# Nanobody swaps against a YhcH/YjgK/YiaL family protein

The target is a YhcH/YjgK/YiaL family protein from an unclassified Coraliomargarita.

Target sequence: MLYGKLDTPSTYLPLLGHPIWEEALNALRQLDAGSPLGVQELRGKDMFINVHTYDTLIESDCRFEGHRDMIDVQYIIQGGEYVDWMLKSELLQDGSYQEATDFQYYKTPTRRLSTRVHLRAGYFAIFFPEDGHRPQLSDGVAPSVYKAVVKINRALLD

Starting nanobody, numbered sequentially: QVQLQESGGGLVQAGGSLRLSCAASGSFSSSYSMGWYRQAPGKQRELVAAIPRSGSARYANSVKGRFTISRDNAANTVYLQMNSLKPEDTAVYYCNVHILIRSDDQEDYWGQGTQVTVSS

Predicted structure:
Amino acid sequence: MLYGKLDTPSTYLPLLGHPIWEEALNALRQLDAGSPLGVQELRGKDMFINVHTYDTLIESDCRFEGHRDMIDVQYIIQGGEYVDWMLKSELLQDGSYQEATDFQYYKTPTRRLSTRVHLRAGYFAIFFPEDGHRPQLSDGVAPSVYKAVVKINRALLD
Amino acid sequence: QVQLQESGGGLVQAGGSLRLSCAASGSFSSSYSMGWYRQAPGKQRELVAAIPRSGSARYANSVKGRFTISRDNAANTVYLQMNSLKPEDTAVYYCNVHILIRSDDQEDYWGQGTQVTVSS
Repeated sequence: MLYGKLDTPSTYLPLLGHPIWEEALNALRQLDAGSPLGVQELRGKDMFINVHTYDTLIESDCRFEGHRDMIDVQYIIQGGEYVDWMLKSELLQDGSYQEATDFQYYKTPTRRLSTRVHLRAGYFAIFFPEDGHRPQLSDGVAPSVYKAVVKINRALLD
Repeated sequence: QVQLQESGGGLVQAGGSLRLSCAASGSFSSSYSMGWYRQAPGKQRELVAAIPRSGSARYANSVKGRFTISRDNAANTVYLQMNSLKPEDTAVYYCNVHILIRSDDQEDYWGQGTQVTVSS
């Protein structure tokens, strides 16, 4: 998991110079409050940006999730939320893997071992296939978020 | 499925006002956002305003201070009050319902559009 601020390149130095990461970062730099909702393809199904808006949730309604093939770059345009992070290897699967959408839920841990990051305007987090994450959690300040997720097939980084 | 019925478009003089409405019907979750987009000839469709169920509205910079989005959650209806209209506001206006299926998955439903024409 990587946590960075888009306007502060020193927070994501390992990504700089790589064509795939530069394309993702540049797509985020184009976003503002007027950006349209929905999916825009960057490299077909292997790389796309998805813009969402939603009301944030209370903790009991938030679920851990993860992906097998896709990397998430989660970026806040406006508002804010908490996202909890935990290695997938430390989570128990909750139901079956959904292959068509590359999606797995995980059971809420009986003991809190997660790290909590605060995503707010201009901040992003990257969740790799080994990373479990629990997004959408209210930060007690912003009732809603305007959020972009860049999805990157990990095969593009091989 | 979600069906959207738009109304309130038309022809108006510059400086005038219009109020758009859009009623959503069908089967959808209670967690959804509503909004208005517009498309002028030869241009891409752009967000005008969006409002989640909480009522925390967002606006494109070009309409901020002139347009007000609101919603009636009981009626599943969104409104766009357009004041101080300018010729550059001339476009087809589309109602949108944005349903979050999961944190990374959504469904978007669109109305057929309503023409707004602002004459000088």

All structures and outcomes here come from computational prediction, not from measurement.

## CDR2 and the neighbouring loops

The first candidate carries Pro52Thr in CDR2, where the proline only grazes target Asp55 and Ser144. It is expected to be a stronger binder than the starting design and becomes the incumbent. The threonine rests against target Tyr54 and Asp55 and hydrogen-bonds to the latter, while binder Arg58 gains a bond to target Ser144. A hydroxyl probably suits this polar spot better than a ring with no hydrogen-bond donor.

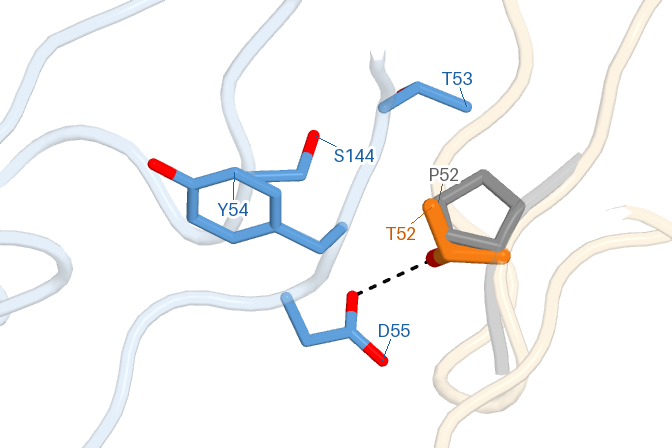
Pro52Thr beside target Tyr54, Asp55 and Ser144, with the old side chain gray, the new one orange and target residues blue. Throughout, dashed lines are the polar contacts of just the one model drawn; the text follows the consensus of the predictions, so the two can differ.

Next, Ser54Asn in CDR2 is paired with Ser103Arg in CDR3. These serines hydrogen-bond to target Asp55 and Glu65, respectively, and the second also touches target Gln136. The result is expected to be a much weaker binder, so both stay. Asparagine preserves the Asp55 bonds, whereas arginine gives up Glu65 and contacts target His52, Pro135 and Gln136. That makes the arginine the likelier culprit, though neither swap is tested alone.

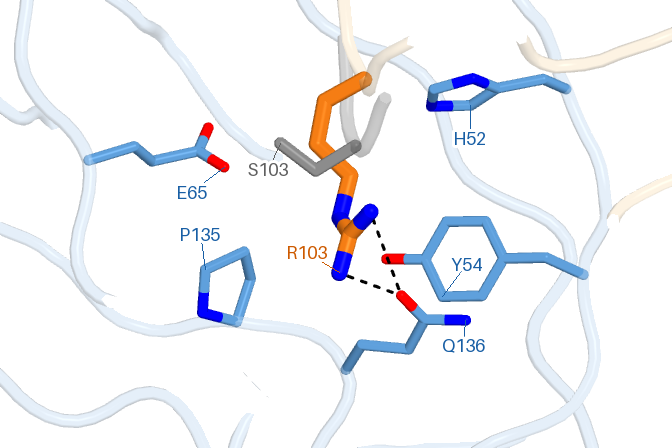
Ser103Arg with target His52, Glu65, Pro135 and Gln136.

Ser31Asn changes a CDR1 residue with no lasting contact, and its partner Arg58Tyr replaces a CDR2 side chain that bonds to target Gln78 and Ser144 and lies against Tyr146. Together they are expected to make a stronger binder, and both are kept. The tyrosine retains those three partners and adds target Ala33, while the asparagine just brushes target Tyr54 and Gln136. A rigid ring may fit this patch better, but the credit cannot be divided.

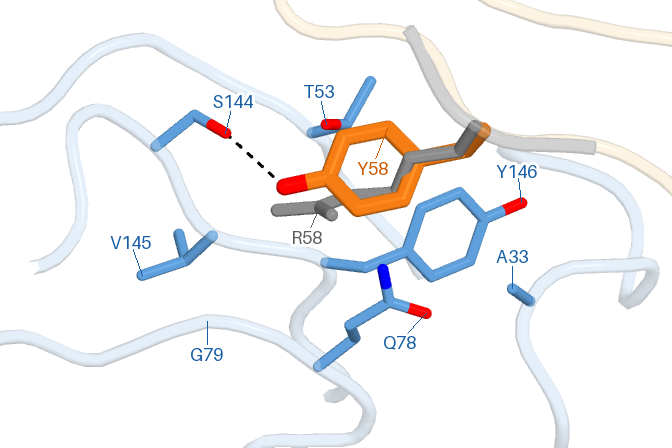
Arg58Tyr among target Ala33, Gln78, Ser144 and Tyr146.

## CDR3 around target Leu37 and Glu65

Asp108Gln alters a CDR3 residue that hardly reaches target Gly38. This candidate is expected to be a stronger binder and takes over as incumbent. The glutamine lies against target Leu37 and hydrogen-bonds to its backbone, and binder Gln106 settles onto Gly38. The longer, neutral side chain probably reaches this loop more easily and costs less to bury than a carboxylate.

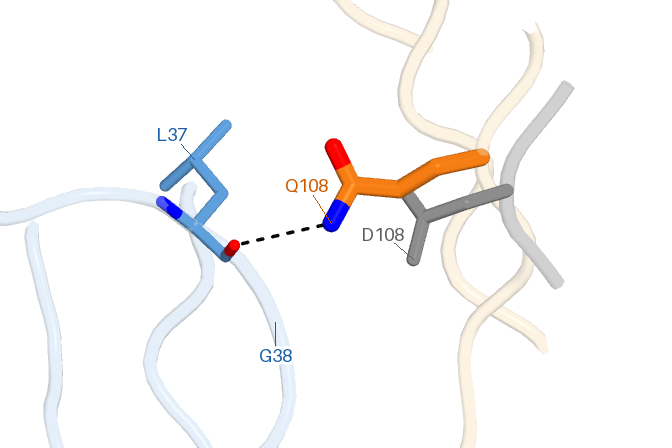
Asp108Gln beside target Leu37 and Gly38.

His98Phe exchanges the CDR3 ring that sits against target Leu37 and His52. The candidate is expected to bind about as well as the incumbent, which keeps its histidine. Phenylalanine touches the same two residues, suggesting that the ring's shape matters more here than its nitrogens.

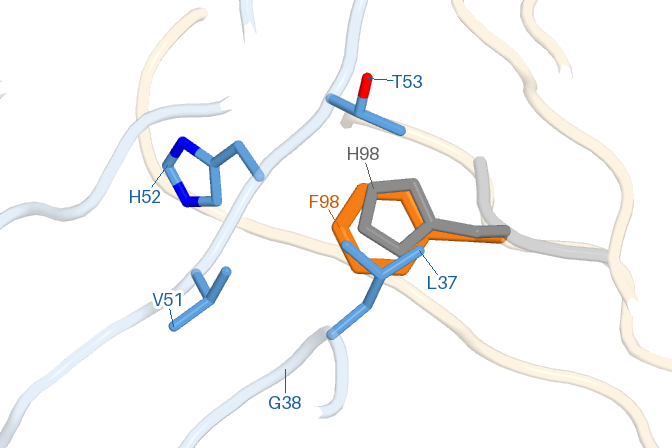
His98Phe with target Leu37, His52 and Thr53.

Ser103Val removes the hydroxyl that bonds to target Glu65. A much weaker binder is expected, and the swap is dropped. Valine contacts target Tyr54 and Pro135, and its backbone bonds to target His52, but its side chain offers the glutamate no donor. Arginine lost the same bond, so the serine's link to Glu65 seems worth more than extra packing.

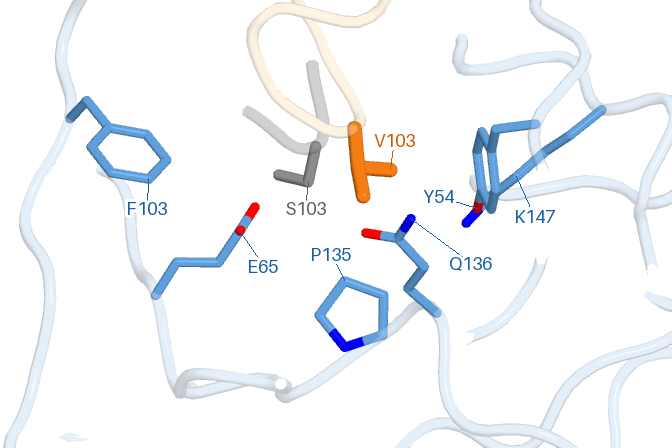
Ser103Val among target Tyr54, Glu65, Pro135 and Gln136.

## CDR1 and CDR2 along the target's Thr53 strand

Tyr32Asn and Ser33Ala come together in CDR1. The tyrosine has no persistent contact, and the serine only skims target Leu37 and Thr53. The pair is expected to give a stronger binder, and both swaps join the incumbent. Their own contacts do not explain why, since the asparagine stays clear and the alanine scarcely meets Thr53. The effect may be indirect: binder Asn31 now bonds to the backbone of target Asp55, and binder Thr52 takes over from Tyr58 in bonding to target Ser144.

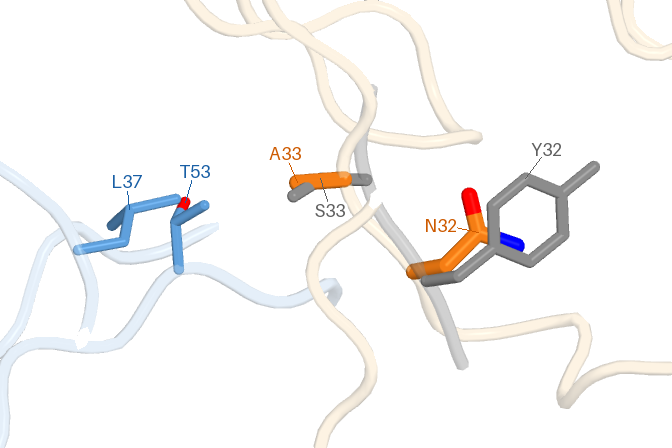
Tyr32Asn and Ser33Ala with target Leu37 and Thr53.

Another candidate combines Thr52Phe and Arg53Tyr. The threonine bonds to target Asp55 and Ser144 and rests on Thr53 and Tyr54, while the arginine makes only glancing contact with Asp55. This one is expected to be a weaker binder and is set aside. Phenylalanine spreads as far as target Tyr146 but forms neither hydrogen bond, and the new tyrosine remains peripheral. Binder framework residue Tyr37 also lets go of target Pro36 and Leu37. Either loss could outweigh the added surface.

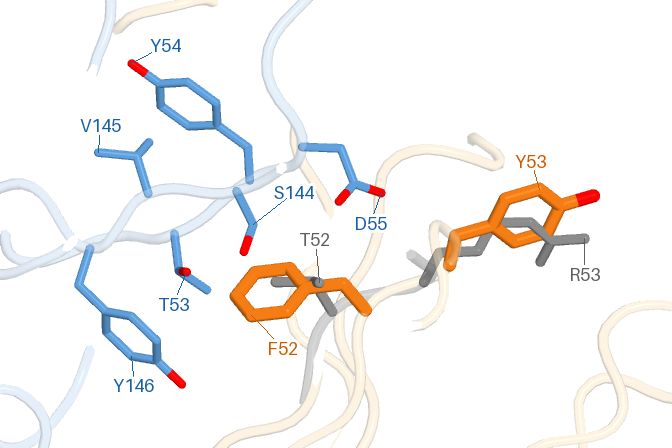
Thr52Phe and Arg53Tyr near target Thr53, Tyr54, Asp55, Ser144 and Tyr146.

Ser56Arg replaces a CDR2 serine that hydrogen-bonds to target Ser144. The expectation is a weaker binder, so the incumbent stands. Arginine leans on Ser144 without bonding to it, and binder Thr52 and Asn31 lose their respective bonds to target Ser144 and Asp55. The long side chain appears to unsettle a network of small polar groups.

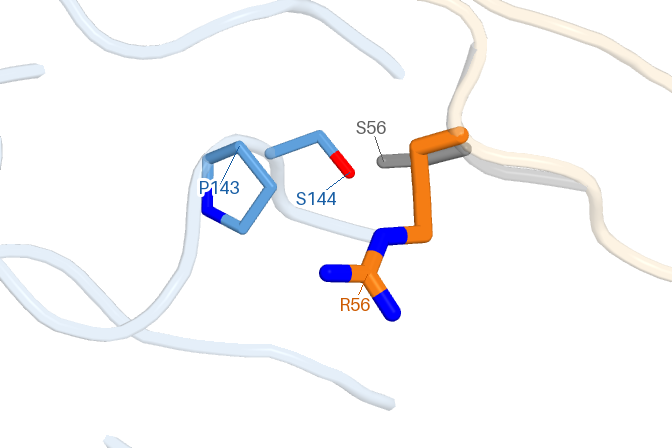
Ser56Arg beside target Pro143 and Ser144.

## CDR3 and its flanking contacts

Arg102Tyr and Ser103His change adjacent CDR3 residues. The arginine lies on target Phe103 and Tyr105, and the serine bonds to target Glu65 and touches Gln136. The candidate is expected to be a weaker binder and is not kept. Tyrosine adds contacts with target Gln98 and Thr101. Histidine bonds to target Tyr54 but merely touches Glu65, so once more the missing glutamate bond is a plausible cause.

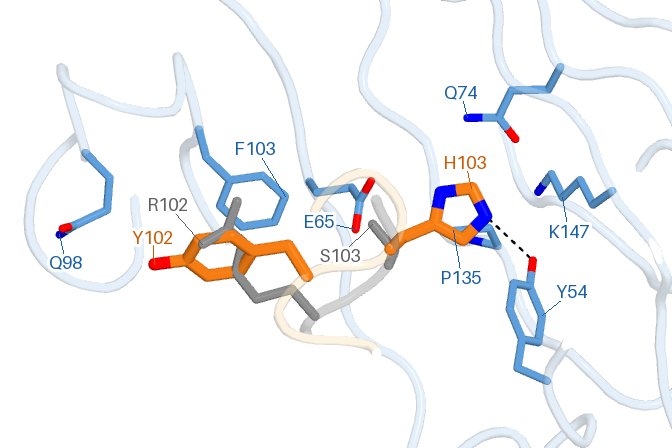
Arg102Tyr and Ser103His with target Tyr54, Glu65, Gln98, Phe103 and Pro135.

Asn31Tyr is tried with Asp104Trp. The asparagine bonds to the backbone of target Asp55. The aspartate forms a salt bridge with target Lys151 and touches Phe103, though it lies near the like charge of target Glu65. A far weaker binder is expected, and neither swap survives. Tryptophan contacts target His67, Phe103, Val149 and Lys151 but cannot pair charges, and the tyrosine finds no stable partner. Losing these polar links probably costs more than relieving the repulsion gains.

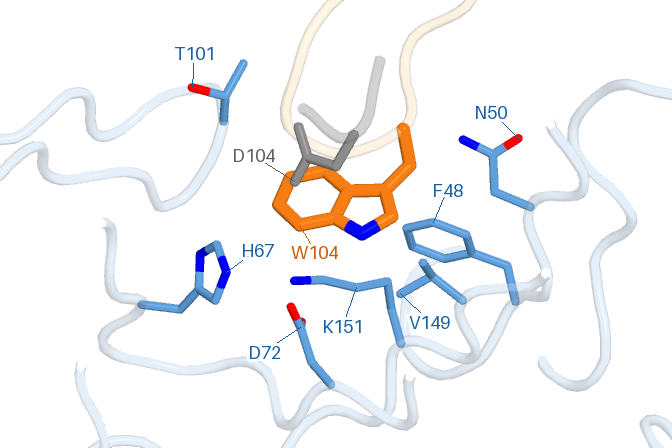
Asp104Trp, with the old binder overlaid on the new pose, near target Asn50, His67, Val149 and Lys151.

Asn31Ala and His98Arg replace the same asparagine and the ring lying against target Leu37 and His52. This design is expected to be a much weaker binder, leaving the incumbent in place. Alanine loses the bond to target Asp55, while arginine bonds to the Leu37 backbone but leaves His52. Since phenylalanine was tolerated, losing the ring may matter, although the alanine could share the blame.

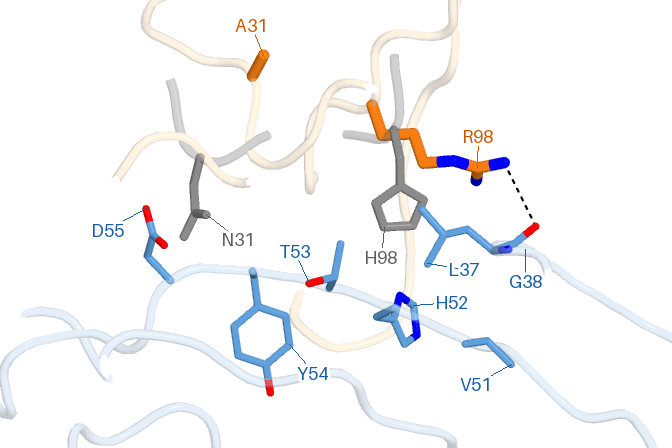
Asn31Ala and His98Arg with target Leu37, His52, Tyr54 and Asp55.

Tyr58His and His98Tyr exchange two rings, the first touching target Ala33, Gln78 and Tyr146, the second target Leu37 and His52. Predicted binding is essentially unchanged, and the incumbent is retained. The new histidine keeps only Tyr146, while the new tyrosine adds target Thr53 and a bond to His52. A loss and a gain may cancel, or both sites may simply tolerate different rings.

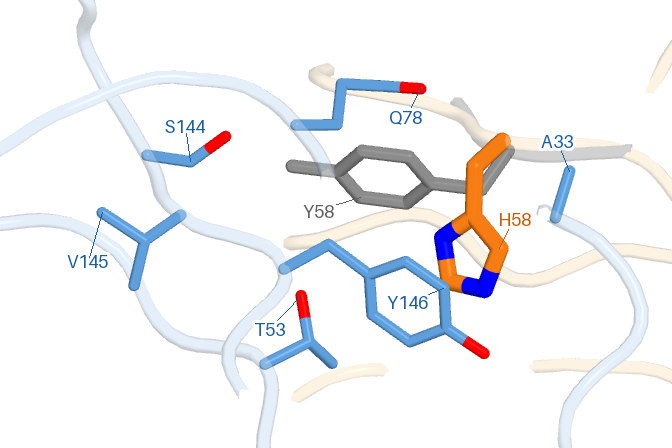
Tyr58His among target Ala33, Gln78, Ser144 and Tyr146.

## Around target Asn50 and Asp55

Gln106Lys replaces a CDR3 amide that bonds to target Asn50 and the Gly38 backbone and rests against target His52. The candidate is expected to be a far weaker binder, so glutamine stays. Lysine keeps only a contact with Gly38. An amide both donates and accepts hydrogen bonds, and a charged group that only donates is probably a poor substitute here.

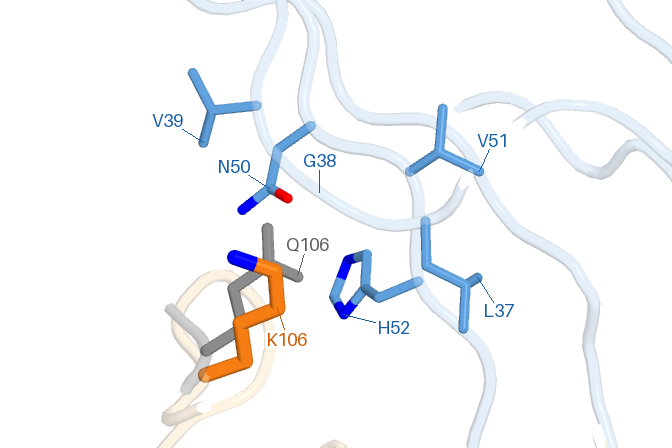
Gln106Lys with target Gly38, Asn50 and His52.

Asn31Phe and Ser54Asp change two residues that bond to target Asp55, the serine also bonding to target Ser144. The combination is expected to be a much weaker binder and is discarded. Phenylalanine makes no lasting contact. The aspartate keeps its backbone bond but loses the side-chain bonds and puts a negative charge beside Asp55. Repulsion is a likely contributor, though it cannot be separated from the loss of the asparagine.

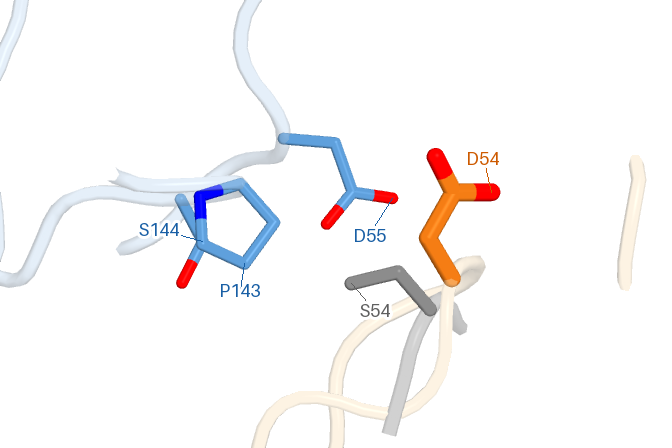
Ser54Asp beside target Asp55, Pro143 and Ser144.

## The whole interface

The best design carries Ser31Asn, Tyr32Asn, Ser33Ala, Pro52Thr, Arg58Tyr and Asp108Gln, and it is expected to be a much stronger binder than the starting nanobody.

Final sequence: QVQLQESGGGLVQAGGSLRLSCAASGSFSSNNAMGWYRQAPGKQRELVAAITRSGSAYYANSVKGRFTISRDNAANTVYLQMNSLKPEDTAVYYCNVHILIRSDDQEQYWGQGTQVTVSS

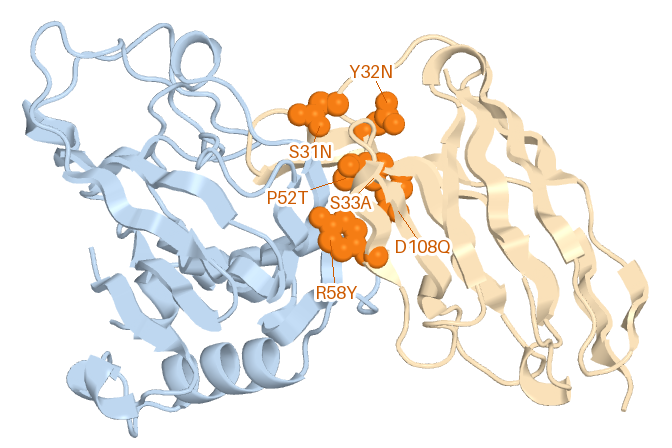
The final complex, with the target pale blue, the binder pale orange and side chains that differ from the start as orange spheres.

The predictions favor small, neutral hydrogen-bonding residues facing target Asp55 and Ser144: the binder's Asn31, Thr52, Ser54 and Ser56. In CDR3 they favor Ser103 for target Glu65, Gln106 for target Asn50 and Gly38, Gln108 for target Leu37, and probably an acid at 104 for target Lys151. The evidence is cleanest at binder positions 52, 56, 103, 106 and 108, each of which is swapped alone.

Around these bonds, the binder's Tyr37, Leu47, Leu100 and Arg102 supply packing, as do rings at 58 and 98, where the exact identity seems flexible. The predictions argue against bulky replacements for the small polar residues, lysine at 106 and, less certainly, an acid at 54 or arginine at 98. On this surface, candidates that trade a well-placed hydrogen bond or salt bridge for a larger side chain are repeatedly expected to be weaker binders.